# Editing an antibody Fv against DR_0483

The surface this antibody Fv covers on DR_0483, a UPF0225 protein from Deinococcus radiodurans, is a long loop dotted with prolines and acidic residues, together with neighbouring strands that mix leucines with charged side chains. VH lies over the early part of the loop and the strands, while VL follows the later part of the loop.

Target sequence: MSRPTGPQFWPPFKPCPCGSGRSYAACCQPFHTGERDAPTPEALMRSRYAAYALADADYVRRTWHPDTVPAELDLNDGVKYTGLRIHRAEGDEVEFTASMKGPDGQPHNMRERSRFVQLDGRWVYLDAAE

Starting design: VH: QVQLVQSGAEVKKPGASVKVSCKASGYTFTEHFMHWVRQAPGQGLEWMGRILPYDGITKYAPRLQDRVTMTRDTSTSTVYMELSSLRSEDTAVYYCARLKRPGEAYWGQGTTVTVSS VL: DVVMTQSPLSLPVTLGQPASISCKSSQSLYKERYGTYLNWFQQRPGQSPRRLIYWNSKRASGVPDRFSGSGSGTDFTLKISRVEAEDVGVYYCMQNLEFPYTFGQGTRLEIK

Predicted starting complex, target first:
């Protein structure tokens, strides 16, 4: 079943798409709605993963550092997110693997060590560490 | 307002080094990349590299990475670019710049470096 | 390195007439999902460069709406709908998709 265009509804009591084991309402939803800012790089990374999974491009963009933000962000491309594994979260960095399937059904994993910085007192994604 | 103020003109001999400073004001210095771009007389622009003042991590253009060093002093909100083993083709105006992806870019006034025997 | 090639290198224009500057990249500046990483800068005589356009088609703050950017993939265009005396200078395209960032060689716009 293909995903609809735009942000997907996710029932607040279902497990959070980020795979934390908490409900969406208790995990990433307050960050997506703007009720609170993510308090740590790990929380931000989980909330961005969940936003990718729900095709919430506005959240992903507004949590991206302006020096590195992409020109546009099209999340209505048929990519399905199938898992997140955090390997390490220390200081300003989070290392993880995101699992996904493309619109052709081909699976792939993306492993990244991501850097985060504070901008005006809130965490934002900067770029991949080398 | 964002301001980038650079050190004054330099005249150097081949083989020497030059260190150009760029003092930033009007924004939180540590939170944004600073870039260096140079322009030889009558020629176009060449990107040299960037530094994030937060942690001092740099990225250099491969053509220059053996000779360029970028550093910062967070207590004075100043970025430095040092170019060693100078050659006559290094004669240029050197600019520091904030090159955000969206919006306006901010440039220093430029520093002329002349390399002659 | 991504090579950026501009044409023409010299562009004499009559005041009030349109001008068009081409920029071609040696590889696509489009990144799937994320868009196009093309900028246009203006350098007036004796001044530091000034950004006109970012993300291919977005005008920077304070840039008049007579400037517009368009194109896709490897072919890009800066247009000035009606050239004014203050538009004299050199125009550069720049890609910021891959390191090192690279500029075109410049197009000198002059009033004839």
């Amino acid at each position: 079943m293909s995903r609809p265009t735009g942000p997907q509804f996710w029932p607040p009591f279902k497990p959070c798409p980020c795979g934390s084991g908490r409900s969406y309402a208790a995990c990433c939803q307050p960050f997506h709605t703007g009720e609170r800012d993510a308090p740590t790089p790990e929380a931000l990374m989980r909330s961005r993963y969940a936003a990718y999974a729900l095709a919430d491009a506005d959240y992903v963009r507004r949590t991206w550092h302006p020096d590195t933000v992409p020109a546009e962000l099209d999340l209505n491309d048929g990519v399905k997110y199938t898992g997140l594994r955090i390997h390490r979260a220390e200081g300003d960095e989070v290392e993880f693997t995101a699992s996904m399937k493309g619109p052709d059904g081909q699976p792939h994993n993306m492993r990244e060590r991501s850097r985060f910085v504070q901008l005006d007192g809130r965490w934002v994604y900067l770029d991949a560490a080398e | 307002q964002v301001q980038l103020v650079q050190s004054g003109a330099e005249v150097k001999k081949p083989g020497a080094s030059v260190k150009v400073s760029c003092k930033a004001s009007g924004y939180t210095f540590t939170e944004h990349f600073m870039h260096w771009v140079r322009q030889a007389p009558g020629q176009g622009l060449e990107w040299m590299g960037r530094i994030l003042p937060y942690d001092g991590i740099t990225k250099y253009a491969p053509r220059l990475q053996d000779r360029v060093t970028m550093t910062r002093d967070t207590s004075t909100s100043t970025v430095y670019m040092e170019l060693s083993s100078l050659r006559s083709e290094d004669t240029a105006v050197y600019y520091c710049a904030r090159l955000k992806r969206p919006g306006e870019a901010y440039w220093g006034q430029g520093t002329t470096v002349t390399v002659s025997s | 390195d991504v090579v950026m090639t501009q044409s023409p290198l010299s562009l004499p224009v009559t005041l009030g007439q349109p001008a068009s500057i081409s920029c071609k990249s040696s590889q696509s500046l489009y990144k799937e999902r994320y868009g196009t990483y093309l900028n246009w800068f203006q350098q007036r005589p004796g001044q530091s460069p000034r950004r006109l356009i970012y993300w291919n088609s977005k005008r920077a703050s304070g840039v008049p709406d007579r400037f517009s950017g368009s194109g896709s993939g490897t072919d890009f265009t800066l247009k000035i709908s009606r050239v004014e005396a203050e538009d004299v200078g050199v125009y550069y395209c720049m890609q910021n998709l891959e390191f090192p960032y690279t500029f075109g060689q410049g197009t000198r716009l002059e009033i004839k």

Nothing here is measured at the bench: structures and effects on binding alike are a model's predictions. Binder residues are marked VH or VL, and all others belong to the target. Numbering runs sequentially along each chain and follows no antibody scheme. Each mutant is made from, and compared with, the best design so far, called the parent.

1. Q: What does VL Y34G do in CDR-L1? A: The mutant ranks worse and is dropped. The tyrosine hydrogen-bonds to target Y52 and rests against W64, P70 and L73. Glycine keeps only the backbone hydrogen bonds to A71 and E72. Leaving that hydrophobic patch uncovered, perhaps with a looser binder loop, is the likely cost.

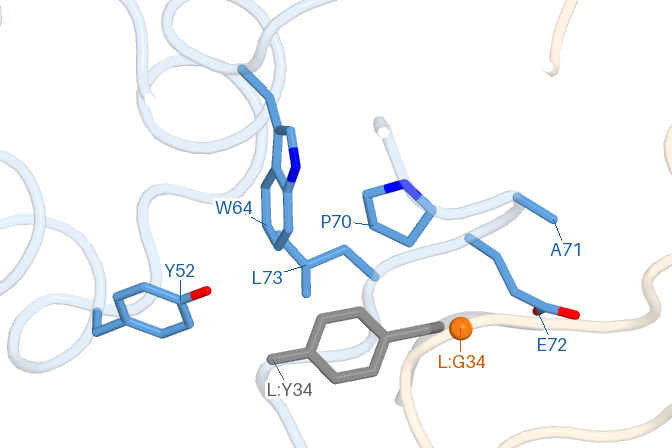
VL Y34G beside target Y52, W64, P70 and L73, with the old side chain gray, the new one orange and target residues blue. Here and below, any dashes link polar atoms that lie close in one sampled model; the text goes by what most predictions agree on, which may be fewer bonds.

2. Q: How does VH F33Y, in CDR-H1, fare? A: It is slightly superior by the score and becomes the parent. The residue still touches target D67 and L126 and keeps its backbone hydrogen bond to D67. The added hydroxyl bonds to R115 and D127, which plausibly suits a spot where a leucine borders charged groups.

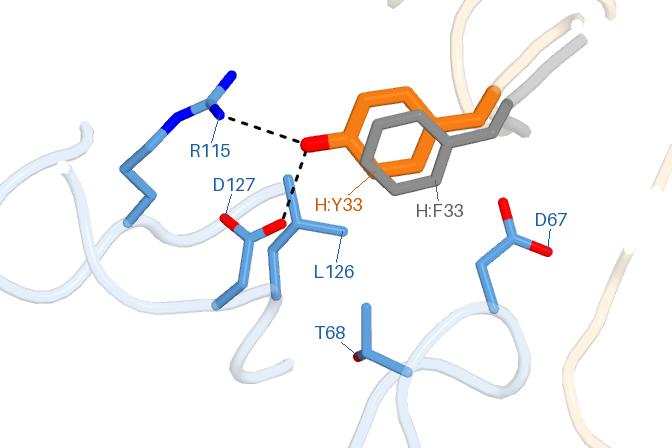
VH F33Y with target D67, R115, L126 and D127.

3. Q: What comes of VL Y37M in CDR-L1? A: It ranks slightly better, and the edit is carried forward. The tyrosine only grazes target P70, whereas methionine settles against it. A flexible, nonpolar side chain may fit the proline ring more easily.

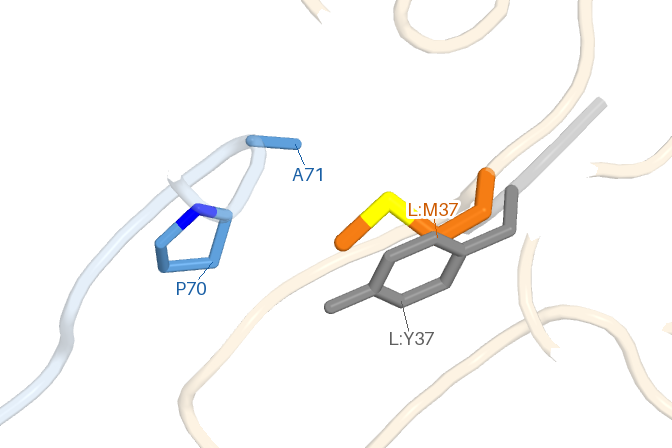
VL Y37M near target P70 and A71.

4. Q: And VL R33H, in the same loop? A: This mutant ranks far worse, so the arginine stays. Arginine forms a salt bridge with target D77 and a hydrogen bond with Y81. Histidine touches L73 and D74 and still bonds to the D74 backbone, but loses both those links and the backbone pairing with L73 and D74. It is probably too short, and too seldom charged, to stand in.

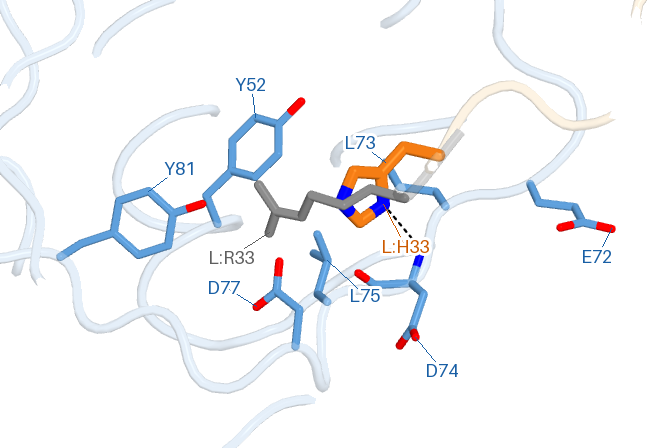
VL R33H among target L73, D74, D77 and Y81.

5. Q: What happens next door with VL E32F? A: It is probably inferior by the score and is not kept. The glutamate has no lasting target contact, while phenylalanine meets V79. Elsewhere, contacts shift both ways, and the hydrogen bonds from VH E31 to target D120 and from VH Y33 to target R115 disappear, which may outweigh the new packing.

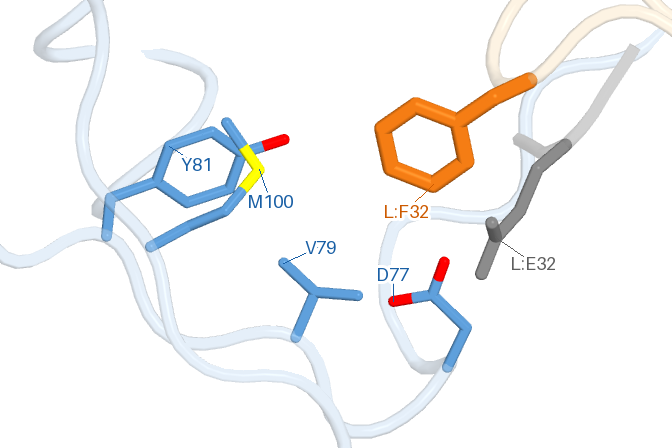
VL E32F near target D77, V79 and Y81, with the old binder laid onto the new pose.

6. Q: How does VL Y34N compare with the parent? A: It ranks worse and is set aside. Asparagine retains the backbone bonds to target A71 and E72 and touches P70, but gives up Y52, W64 and L73. As with glycine, the residue seems too small to span this patch.

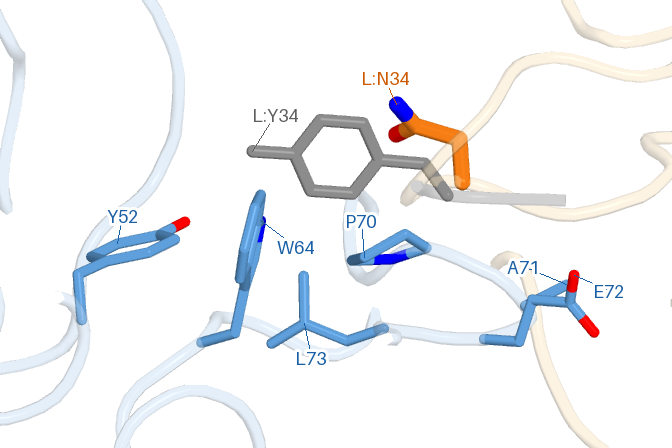
VL Y34N with target Y52, W64, P70 and L73.

7. Q: What is the effect of VH Y54E in CDR-H2? A: The mutant is inferior by the score, and the parent stands. Tyrosine only brushes target D92. Glutamate places a negative charge beside that aspartate, so repulsion is the likely cause.

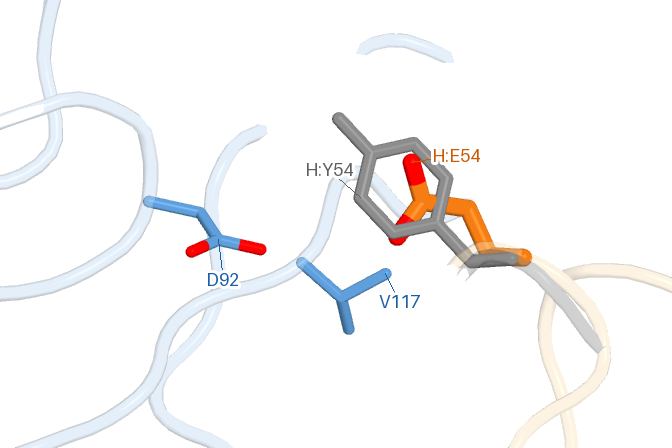
VH Y54E beside target D92 and V117.

8. Q: Where does VH K100P, in CDR-H3, rank? A: It ranks better and becomes the parent. Lysine lies against target P66 and D67, while proline hardly reaches them, so the contacts do not explain the gain. Proline restricts the backbone and might hold the loop in a useful shape.

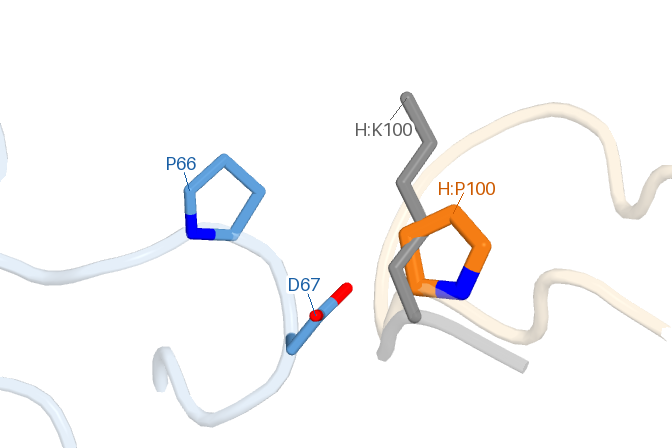
VH K100P next to target P66 and D67.

9. Q: What follows from VH R50N in CDR-H2? A: It ranks worse, and arginine is retained. The arginine forms a salt bridge with target D127, though it also sits near the positive R115. Asparagine makes no stable contact, which suggests that the bridge is worth more than relief from that repulsion.

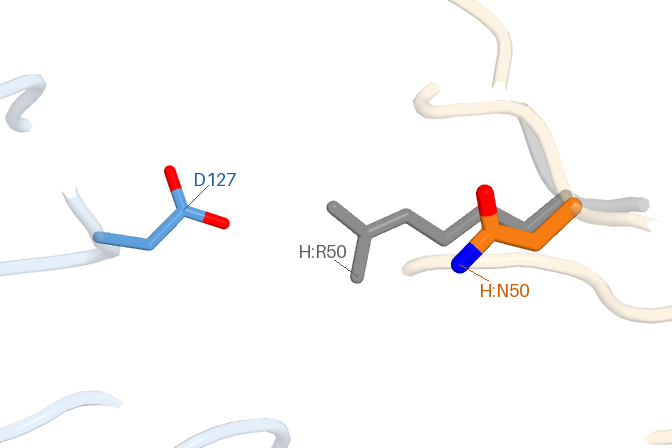
VH R50N and target D127.

10. Q: What does VH P102F bring to CDR-H3? A: It ranks about level with the parent and is not adopted. Both residues lie against target P66 and V69, and phenylalanine adds a backbone hydrogen bond with P66. Meanwhile VL loses contacts with target L73 and D74, so gains and losses may cancel.

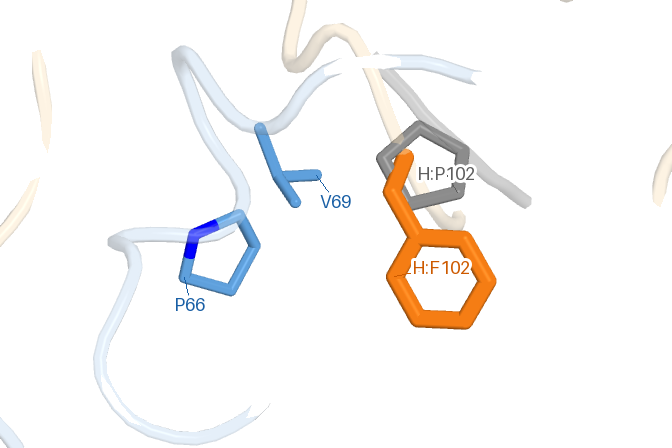
VH P102F beside target P66 and V69.

11. Q: How does the design take VH E31D in CDR-H1? A: The mutant is far inferior by the score and is discarded. Glutamate lies along target Q118 and L119 and hydrogen-bonds to the backbone of D120. Aspartate keeps the L119 contact and a backbone bond to H65 but loses Q118 and D120. The charge is unchanged, so reach appears to matter. A salt bridge from VH D55 to target R115 also goes.

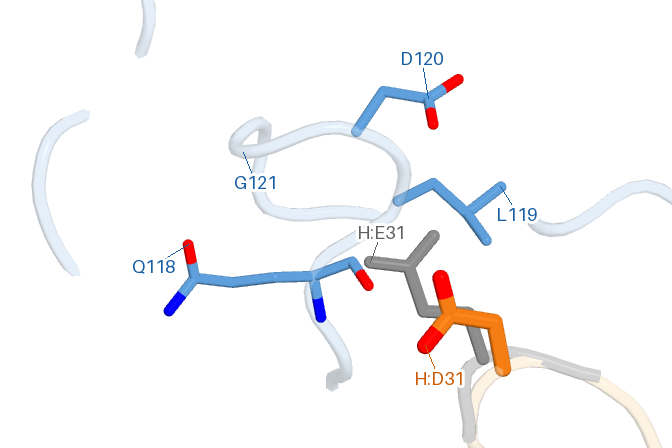
VH E31D with target Q118, L119 and D120.

12. Q: What about VH P100N in CDR-H3? A: It ranks far worse, so proline remains. Asparagine touches target P66 more closely than proline does, though some contacts elsewhere lapse, including VH I57 with target R115. Proline outranks both lysine and asparagine while touching less, which points tentatively to loop shape.

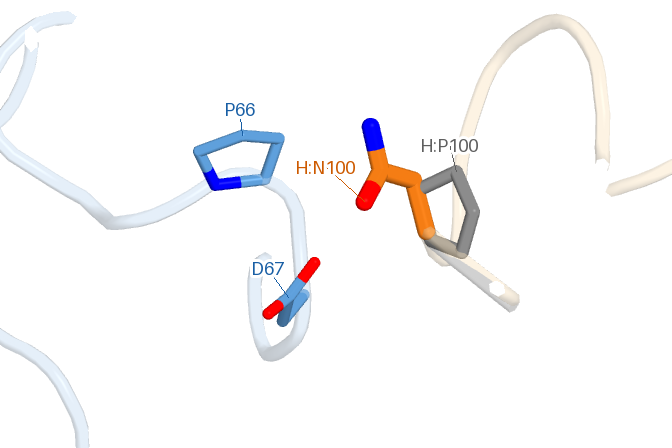
VH P100N near target P66 and D67.

13. Q: How does VH I57Y, in CDR-H2, turn out? A: The ranking is about the same, and the parent is kept. Either side chain leans on target R115. Tyrosine adds a hydrogen bond to the backbone of E130, but a bond to the chain's last residue, which is likely mobile, may be worth little.

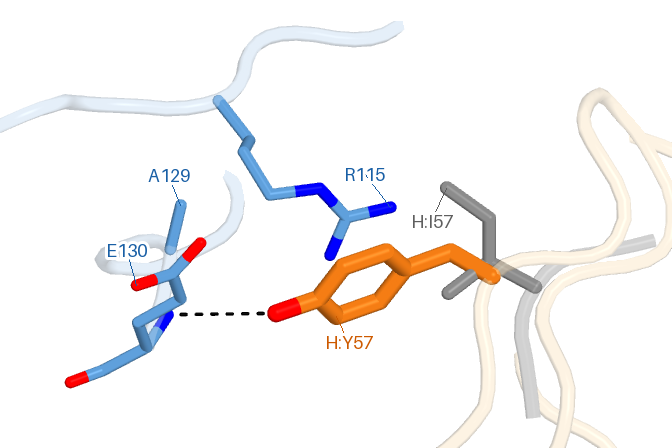
VH I57Y with target R115, A129 and E130.

14. Q: What results from VL Y34K? A: It roughly ties with the parent, which stays. Lysine holds the backbone bonds to target A71 and E72 but loses the packing against W64, P70 and L73. The contacts do not show why it is tolerated when glycine and asparagine are not. Its length may help, or the tyrosine may matter less in this parent, where it lacks the bond to Y52.

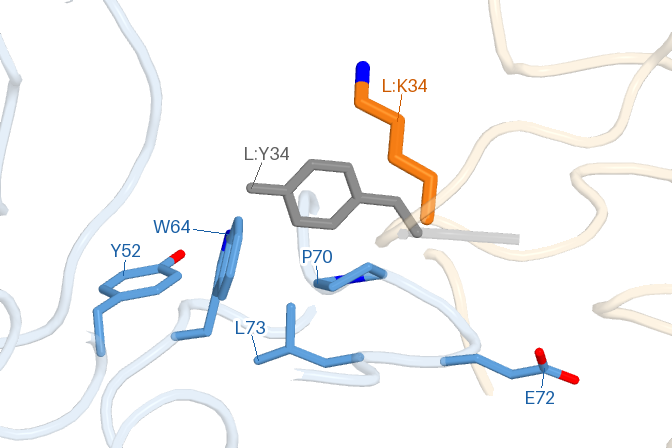
VL Y34K among target Y52, W64, P70 and L73.

15. Q: Where does VH E31A land? A: It is inferior by the score and goes no further. Alanine keeps the backbone bond to target H65 and loses Q118, L119 and D120. Removing a negative charge near D120 apparently does not repay those losses, consistent with the need for reach that aspartate suggests.

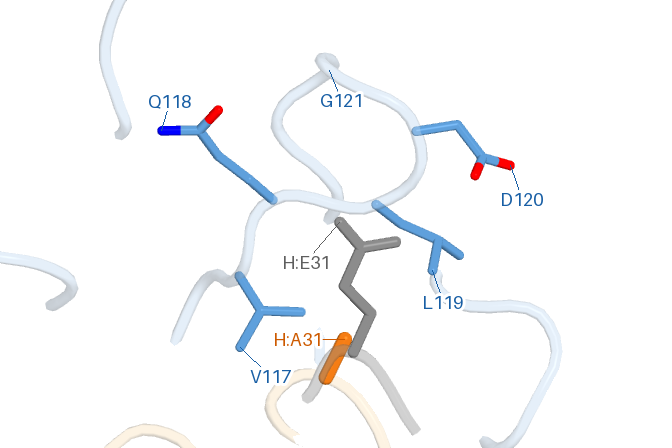
VH E31A beside target Q118, L119 and D120.

16. Q: What does VH R101N do in CDR-H3? A: It ranks much like the parent and is not carried forward. Asparagine preserves the hydrogen bonds to the backbone of target P66 and T68 and the packing against T68 and V69. It adds contact with D67 and a bond to the V69 backbone, while VL M37 loses target P70. A positive charge seems unnecessary here.

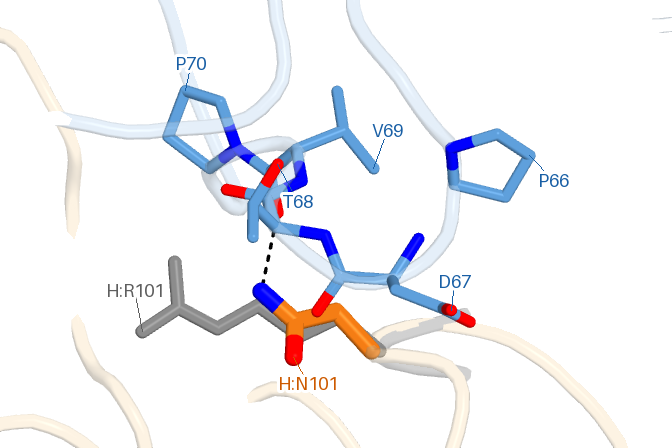
VH R101N along target P66, D67, T68 and V69.

The best design overall is mutant 8, which carries VH F33Y, VL Y37M and VH K100P. It ranks far better than the start, and its interface is predicted with confidence.

Final design: VH: QVQLVQSGAEVKKPGASVKVSCKASGYTFTEHYMHWVRQAPGQGLEWMGRILPYDGITKYAPRLQDRVTMTRDTSTSTVYMELSSLRSEDTAVYYCARLPRPGEAYWGQGTTVTVSS VL: DVVMTQSPLSLPVTLGQPASISCKSSQSLYKERYGTMLNWFQQRPGQSPRRLIYWNSKRASGVPDRFSGSGSGTDFTLKISRVEAEDVGVYYCMQNLEFPYTFGQGTRLEIK

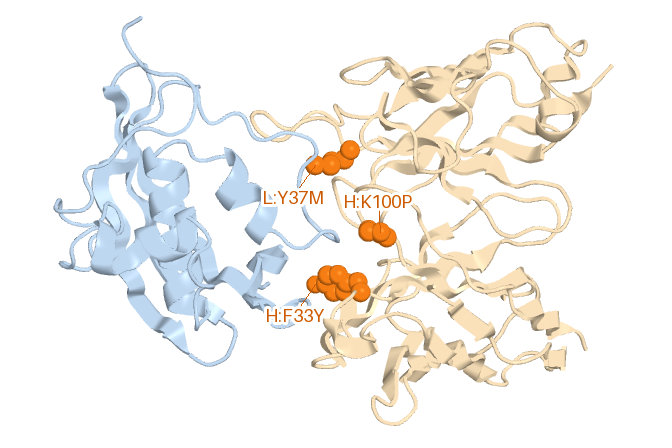
The whole final complex, with the target pale blue, the binder pale orange and side chains that differ from the start as orange spheres.

The predictions favor long, charged side chains at three anchors: VH E31 reaching target Q118 to D120, VH R50 pairing with target D127, and VL R33 meeting target D77 and Y81. They slightly prefer tyrosine at VH 33, for target R115 and D127, and methionine at VL 37, against target P70. Proline is favored at VH 100, possibly for loop shape. VL 34 pairs with the target's backbone and accepts tyrosine or lysine, while VH 57, 101 and 102 each tolerate the one substitution tried.

For predicted binding, avoid shortening the anchors, putting a small residue at VL 34, or placing an acid at VH 54 beside target D92. Phenylalanine at VL 32 is probably best avoided too.